Minibinder design against an Acinetobacter uracil-DNA glycosylase-like domain-containing protein

Target sequence: MNKKLKLIISELSKQSFKDSFNPYKDTCDYFDAKNSYKVRKKNLEEYLEYFSKLNTIDLWIGRDLGYKGGRRTGIPFTSENNIKKLNLKLGLDLKILSKSKIISSEVSANTIWEIFNDLPNNIIFWNIYPFHPYETNNQLTNRKFNREEEIFGLRILELLITSLNIKRIICIGNDSVNSLKKINFIDIPIVSVRHPSYGGVTIFKNQMKNLYQIDNEKQINLF

Starting binder sequence: MTELRPGIRDAAALLRRARRGRGSVTIKPDPNDPDRFFVYFDENGILYIFRVTREELAALLRS

Structure prediction before any mutation:
Amino acid sequence: MNKKLKLIISELSKQSFKDSFNPYKDTCDYFDAKNSYKVRKKNLEEYLEYFSKLNTIDLWIGRDLGYKGGRRTGIPFTSENNIKKLNLKLGLDLKILSKSKIISSEVSANTIWEIFNDLPNNIIFWNIYPFHPYETNNQLTNRKFNREEEIFGLRILELLITSLNIKRIICIGNDSVNSLKKINFIDIPIVSVRHPSYGGVTIFKNQMKNLYQIDNEKQINLF
Amino acid sequence: MTELRPGIRDAAALLRRARRGRGSVTIKPDPNDPDRFFVYFDENGILYIFRVTREELAALLRS
């Protein structure tokens, strides 16, 4: 694993914020076994190593982790029920270590996966904020990241973008666009699509089909 | 022949489509850098965003 990717993993492993669950450092009393965060950290390491070998990468970027999704797997937009599919698709050996009897499934992750499963293997998932922010005293909620959390996430994202051959950024939802405009390396083209939540599933799927047009029509070199 | 850096090459194609009525273009100054602009293309509900210098913007508009 290259030095910049090791730095990303190291920086993620050190950071804590109030009312945020860091999947690479913290243990959830309800769902985790003793070493679950180490498994999520190894998942992210293997995931990033796969993309480090690619010459052209699309970055799909959301807002932050949800408690049913990437908080448990260590991989954004990927709930536990998607791990076997990710392993098959990318040739990985990601694992889940949990004391929960129920395999976790996140609606937004599943919607993403309905399109992603048939798309090229050069798409990396990320978020503006790489951890799970929750409302005070309720770890089974999702809140929007705050300014301090955004600043950290953008610093990590800068390391990611300079470490990988990312040629296009696809923002899933408007919150990601506004955050990305704050970083001075934004010479990579940005495309914004509707987030699939709150009635957006059909629009999201149609937009992704347009972006990843499979038919043999002449395509202007949009990307 | 206009030389555009790879990161904005597709903006020329999108601009040509907008000139033919396939989508729209909006140009706004970058509030954080007075010598840069955001160029937005809206085509079929997809928003494409390019951050360009003043010189790159001039070259794009000539393409």

All structures here are models, so every effect on binding is a prediction rather than a measurement.

Trial 1. The binder mutations R17L+R51Y were predicted to be strongly deleterious. R51, in the third strand, had hydrogen bonded to the backbone of target loop residue N184, whereas R17, in the first helix, had no consistent contact. The mutant could not be placed reliably on the target. Replacing the flexible arginine at the interface with a rigid ring was the likelier cause.

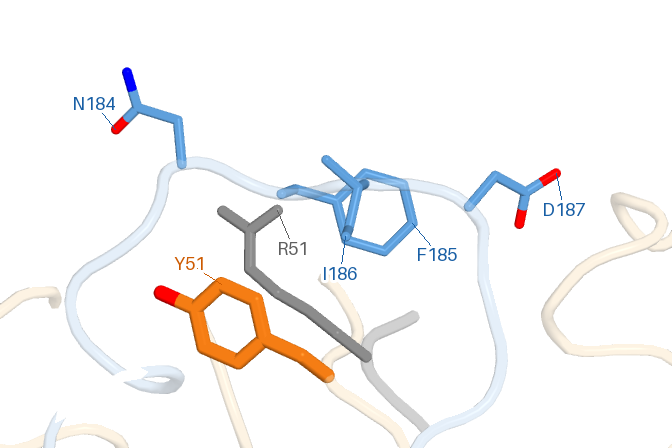
Binder R51Y near target N184 and D187, with the old side chain gray, the new one orange and target residues blue. Only one of the repeated predictions is pictured each time, with dashes for its possible hydrogen bonds; only those that persist from model to model count as bonds in the text.

Trial 2. Y48K+F50Y came out far behind the starting design in the prediction, with no dependable binding mode. Both positions lay in the third strand, where Y48 had rested against target V191 and L211, and F50 against target P189. Putting a charged lysine on that hydrophobic surface was chemically the harsher change.

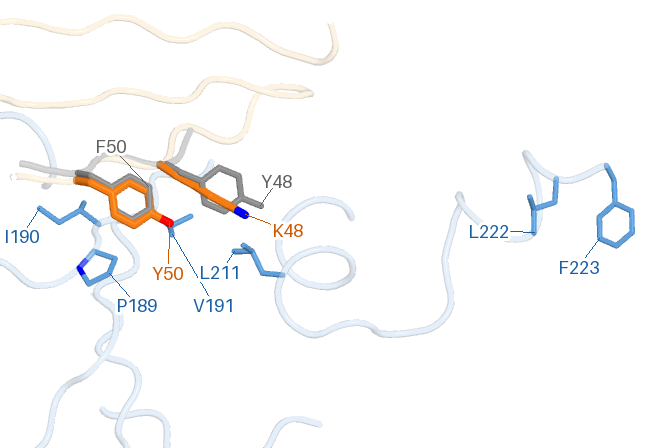
Binder Y48K+F50Y with target P189, V191 and L211.

Trial 3. L47H+Y48R was also heavily disfavored by the calculation, and its position on the target was uncertain. Binder L47 had paired its backbone with target strand residue S192 and leaned against it, while Y48 covered target V191 and L211. Two polar replacements probably suited this largely nonpolar stretch poorly.

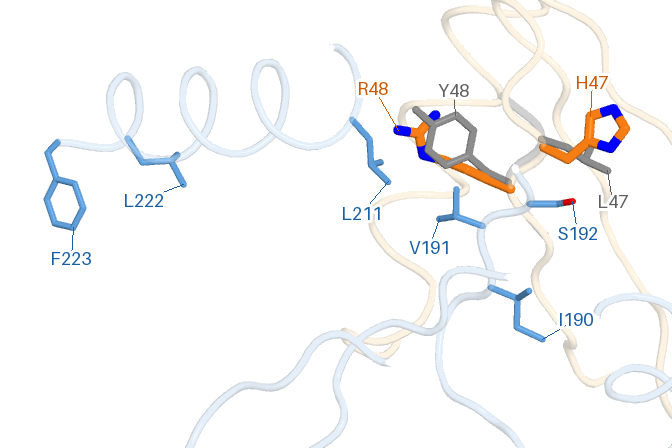
Binder L47H+Y48R with target V191, S192 and L211.

Trial 4. N44A+R51H gave a predicted loss. Binder loop position 44 made no persistent contact as either residue. H51 still lay against target N184 but lacked arginine's hydrogen bond to its backbone, suggesting that the shorter side chain was a poorer fit for this target loop.

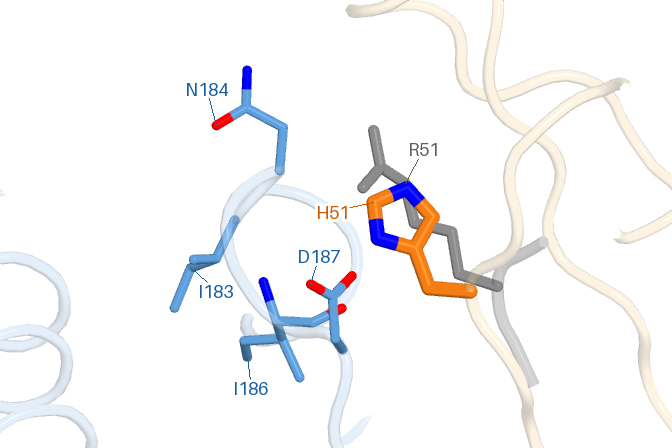
Binder R51H beside target N184 and D187.

Trial 5. D10E+A13N, both in the first helix, was predicted to be neutral. Neither original residue engaged the target steadily. The longer E10 just grazed target P189 and N13 added no contact, as suited positions outside the main interface. The starting design remained the running best.

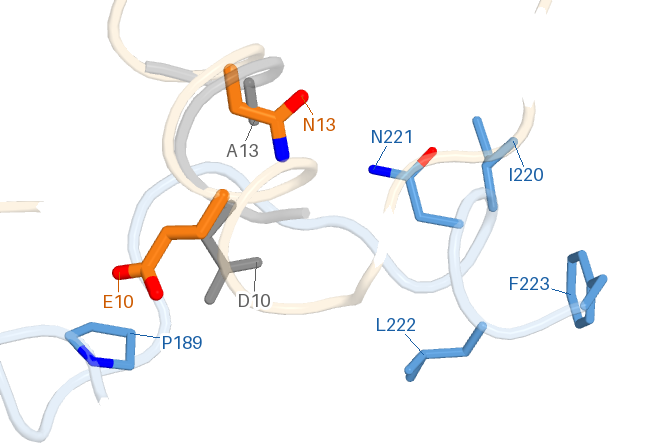
Binder D10E+A13N with target P189 and I220 through F223.

Trial 6. R17K+G45A was predicted to be damaging. Position 17 stayed off the target, and A45, in the loop before the third strand, kept glycine's backbone hydrogen bond to target Q207. However, binder Y48 lost its contact with target L211. The added methyl group may have strained the loop and displaced the adjoining strand.

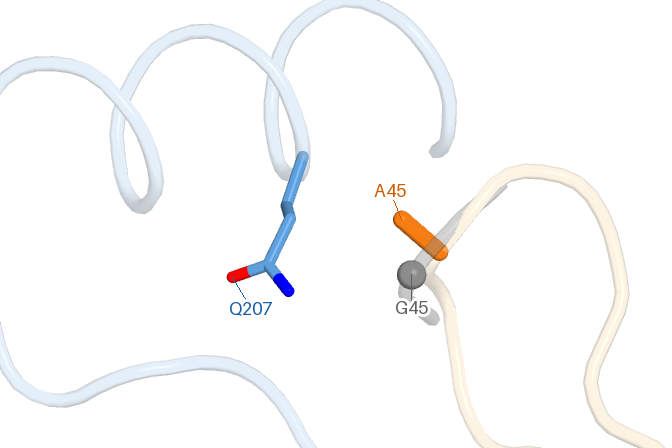
Binder G45A next to target Q207.

Trial 7. The calculation disfavored N32Y+F38E. Binder loop residue N32 had only brushed target K181, whereas Y32 lay against target K181 and K182 and formed a backbone hydrogen bond to target N184. Binder R51 also gained hydrogen bonds to the backbone of target K181 and I183. In the second strand, though, F38 had been seated against that lysine, and E38 scarcely reached it. Losing the ring probably outweighed the gains, and the opposite charges produced no salt bridge.

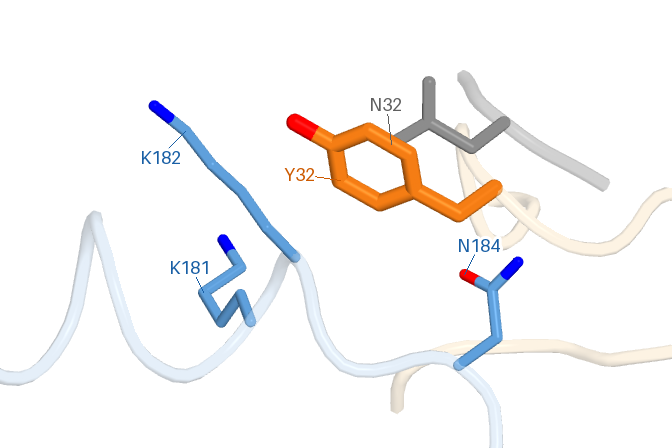
Binder N32Y beside target K181, K182 and N184.

Trial 8. T26E+F50Y came out ahead in the prediction and became the running best. Position 26, in the first strand, had no regular contact before or after, and Y50 sat against target P189 as phenylalanine had. Aromatic rings stack well on proline, but the contacts did not explain the gain or assign it to either mutation. The result did point to Y48K as the problem in trial 2.

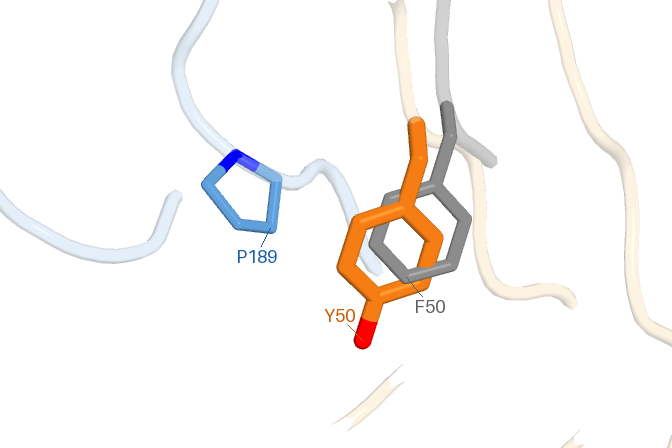
Binder F50Y against target P189.

Trial 9. I46T+R51Q fell behind the new running best in the prediction. At the start of the third strand, I46 had nestled against target helix residues Q207, N210 and L211, while T46 offered only a hydrogen bond to Q207. R51 had contacted target N184, hydrogen bonded to its backbone and formed a salt bridge with target D187. Q51 instead touched target F185 and bonded to the backbone of I186. Binder R36 moved from target D187 to F185, and binder R5 took up a salt bridge with D187. Less hydrophobic cover and less positive charge could both have hurt.

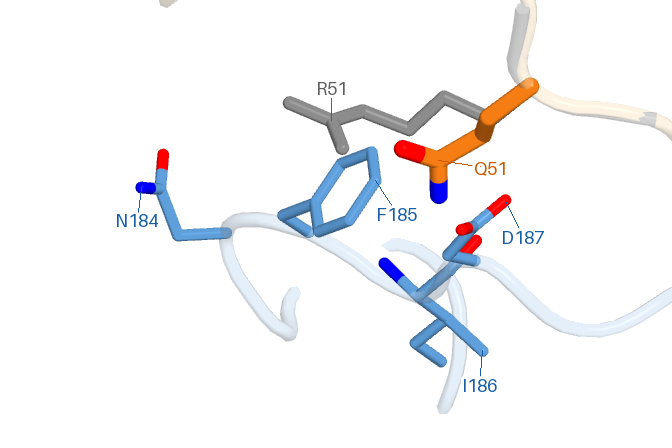
Binder R51Q with target loop residues N184 through D187.

Trial 10. Y48S+R51M brought a predicted loss. The small S48 gave up tyrosine's packing with target V191 and L211, only skimming I190 and V191. M51 lay against target K181 and I186, without arginine's polar bonds to N184 and D187. The binder shifted, its R36 losing the salt bridge to target D187 as its R5 gained one and settled against target F185 and D187. Weakening both hydrophobic and polar anchors plausibly let it slide.

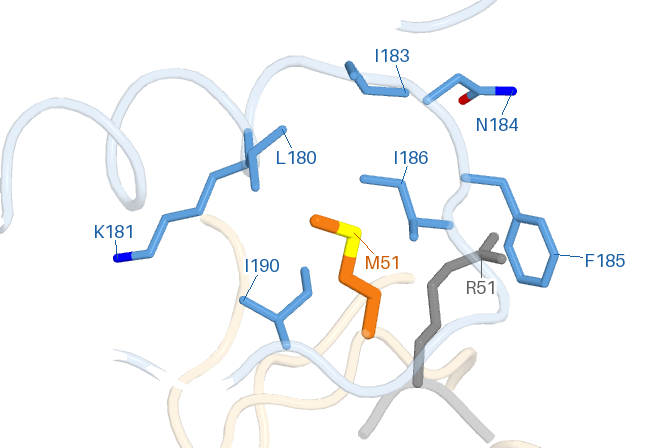
Binder R51M with target K181, N184 and I186.

Trial 11. V25M+N32R was predicted to be beneficial, and both mutations were carried forward. Position 25, in the first strand, had no lasting target contact in either form. Where N32 had merely grazed target N184, the longer R32 hydrogen bonded to it, lay along target K182 and bonded to that lysine's backbone. Arginine suits exposed carbonyls near a helix end, which offered a possible explanation, although M25 could have contributed indirectly.

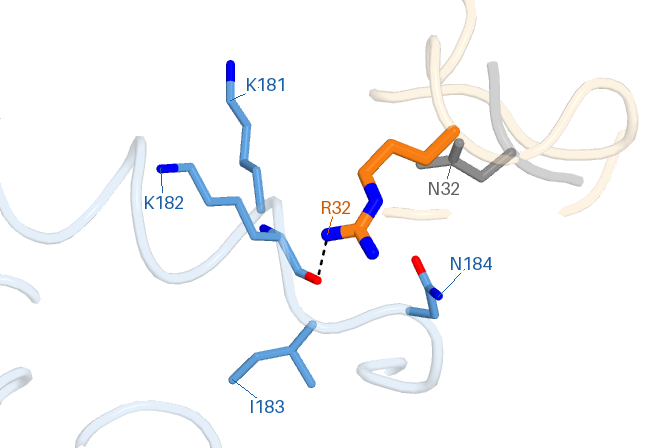
Binder N32R beside target K182 and N184.

Trial 12. N44Q+R51V produced a large predicted loss. Q44 made the same glancing contacts with target Q207 and N210 as asparagine. V51, short and nonpolar, lost the hydrogen bond to the backbone of target N184 and hardly reached I186. Binder R36 also lost its salt bridge to target D187, and binder I46 its contact with target N210. The weakened hold on the target loop seemed the main cost.

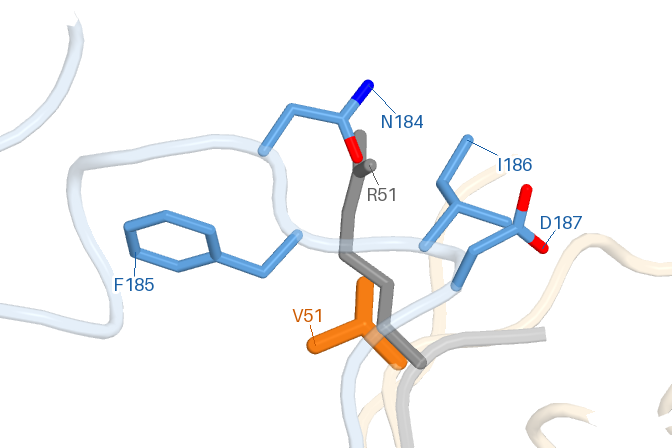
Binder R51V near target N184, I186 and D187.

Trial 13. R5A+R36E was predicted to be severely damaging. R5, in the binder's opening loop, had touched target D187 only lightly, while R36, in the second strand, had formed a salt bridge with it. Neither replacement kept a steady contact, and binder I46 left target N210. Reversing a charge beside the aspartate probably mattered most, though R36E was not tested alone.

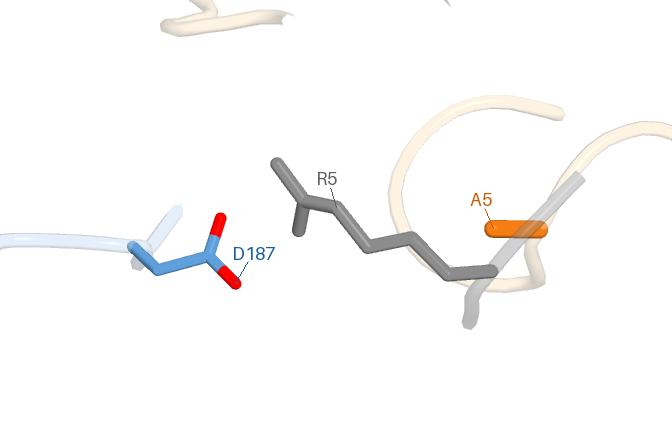
Binder R5A near target D187.

Trial 14. R32N+Y48F was predicted to be tolerated, with no clear change, and was not kept. F48 covered target V191 and L211 as tyrosine had, suggesting that the ring mattered more than the hydroxyl. Restoring N32 removed the contacts with target K182 and N184, and binder I46 again left target N210. Either those contacts were worth little or F48 compensated, which cast doubt on crediting R32 for trial 11.

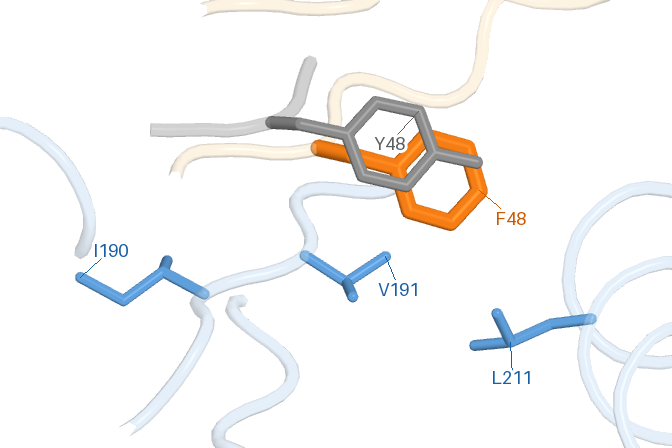
Binder Y48F against target I190, V191 and L211.

Trial 15. R32W+R51K was strongly disfavored by the calculation. W32 still rested on target K182 but lost arginine's hydrogen bonds there and at N184. K51 bonded to the backbone of target I183 instead of N184. Binder Y40 gained packing with target K181, but binder R36 and I46 lost target D187 and N210, respectively. Since trial 14 had tolerated losing R32, positive charge alone seemed insufficient at 51, although the bulky tryptophan might also have interfered.

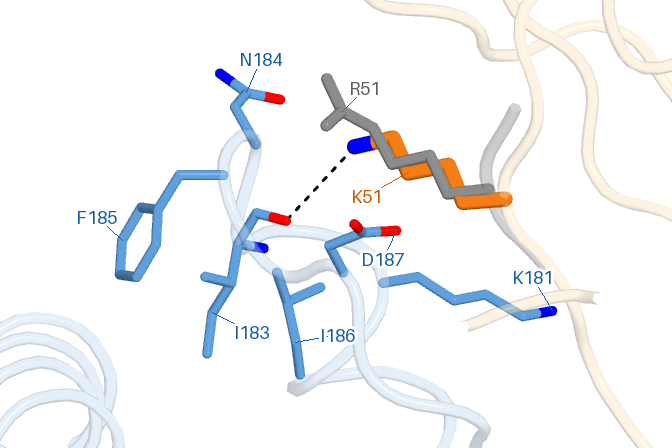
Binder R51K with target I183, N184 and D187.

Trial 16. Y40E+A59I was predicted to be advantageous and became the running best. In the second strand, Y40's hydrogen bond to target K181 became a salt bridge from E40. Binder I49 also came to rest against that lysine, while binder K28 brought a like charge close to it. Position 59, in the second helix, remained off the interface. The new charge pair was the likeliest source of the gain, and unlike F38E it left the F38 ring in place.

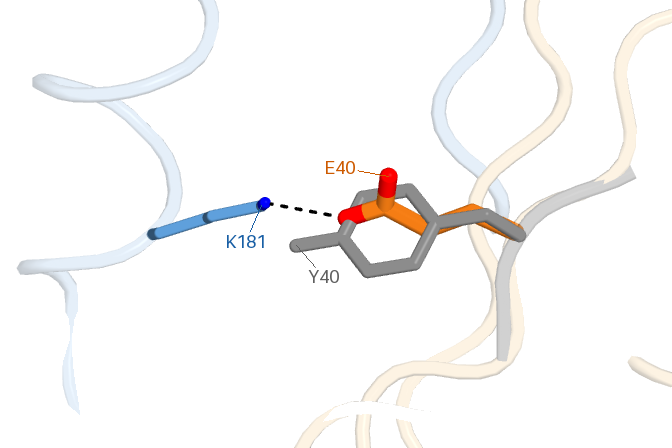
Binder Y40E beside target K181.

Trial 17. N44D+I49V made no clear difference in the prediction and was not adopted. D44 brushed target Q207 as asparagine had. In the third strand, V49 preserved the backbone pairing with target I190 but lost isoleucine's side-chain packing with I190 and K181. Binder L47 gained contact with target V177, perhaps making up the difference.

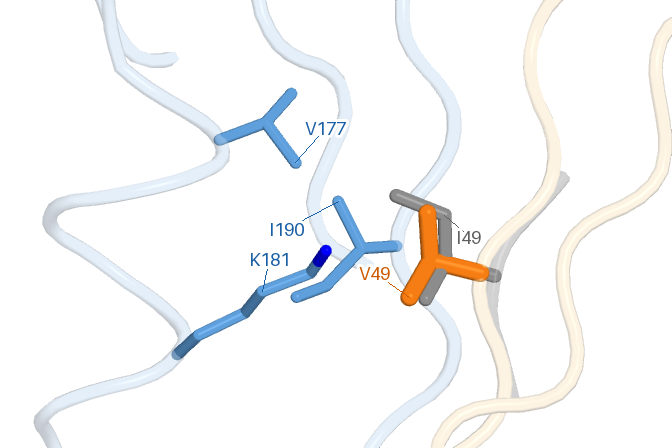
Binder I49V with target V177, K181 and I190.

The best design overall came from trial 16 and carried V25M+T26E+N32R+Y40E+F50Y+A59I. It was predicted to bind far better than the starting design, with a confidently modeled interface.

Final binder sequence: MTELRPGIRDAAALLRRARRGRGSMEIKPDPRDPDRFFVEFDENGILYIYRVTREELAILLRS

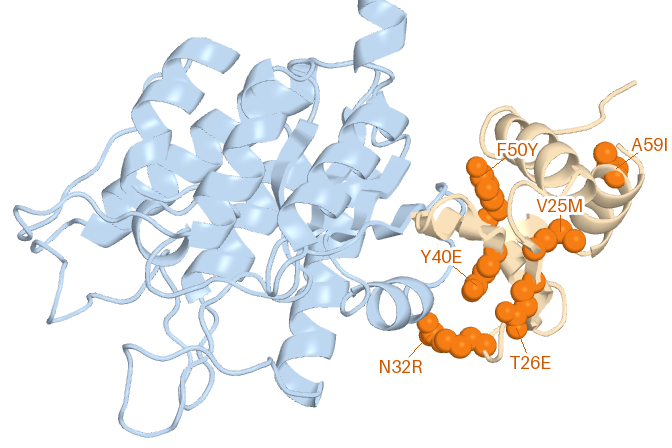
The final complex, with the target pale blue, the binder pale orange and side chains that differ from the start as orange spheres.

Because mutations came in pairs, the preferences at single positions remained inferences. The predictions favored a binder strand paired through the backbones of positions 47 and 49 with target S192 and I190. Its side chains did best when hydrophobic: isoleucine at 46 against the target helix bearing Q207 and L211, an aromatic at 48 over target V191 and L211, and another at 50 on target P189. Valine was tolerated at 49, and glycine was preferred at 45.

Around target K181, the calculations favored a ring at binder position 38 and an acid at 40. Around the target loop from N184 to D187, they favored arginines at binder positions 36 and 51, with a less certain benefit from arginine at 32. Every variant that replaced R51 fell behind, even with lysine. The other changes to avoid, on these predictions, were an acid at 36 or 38, a small or charged residue at 48, and polar substitutions at 46 or 47.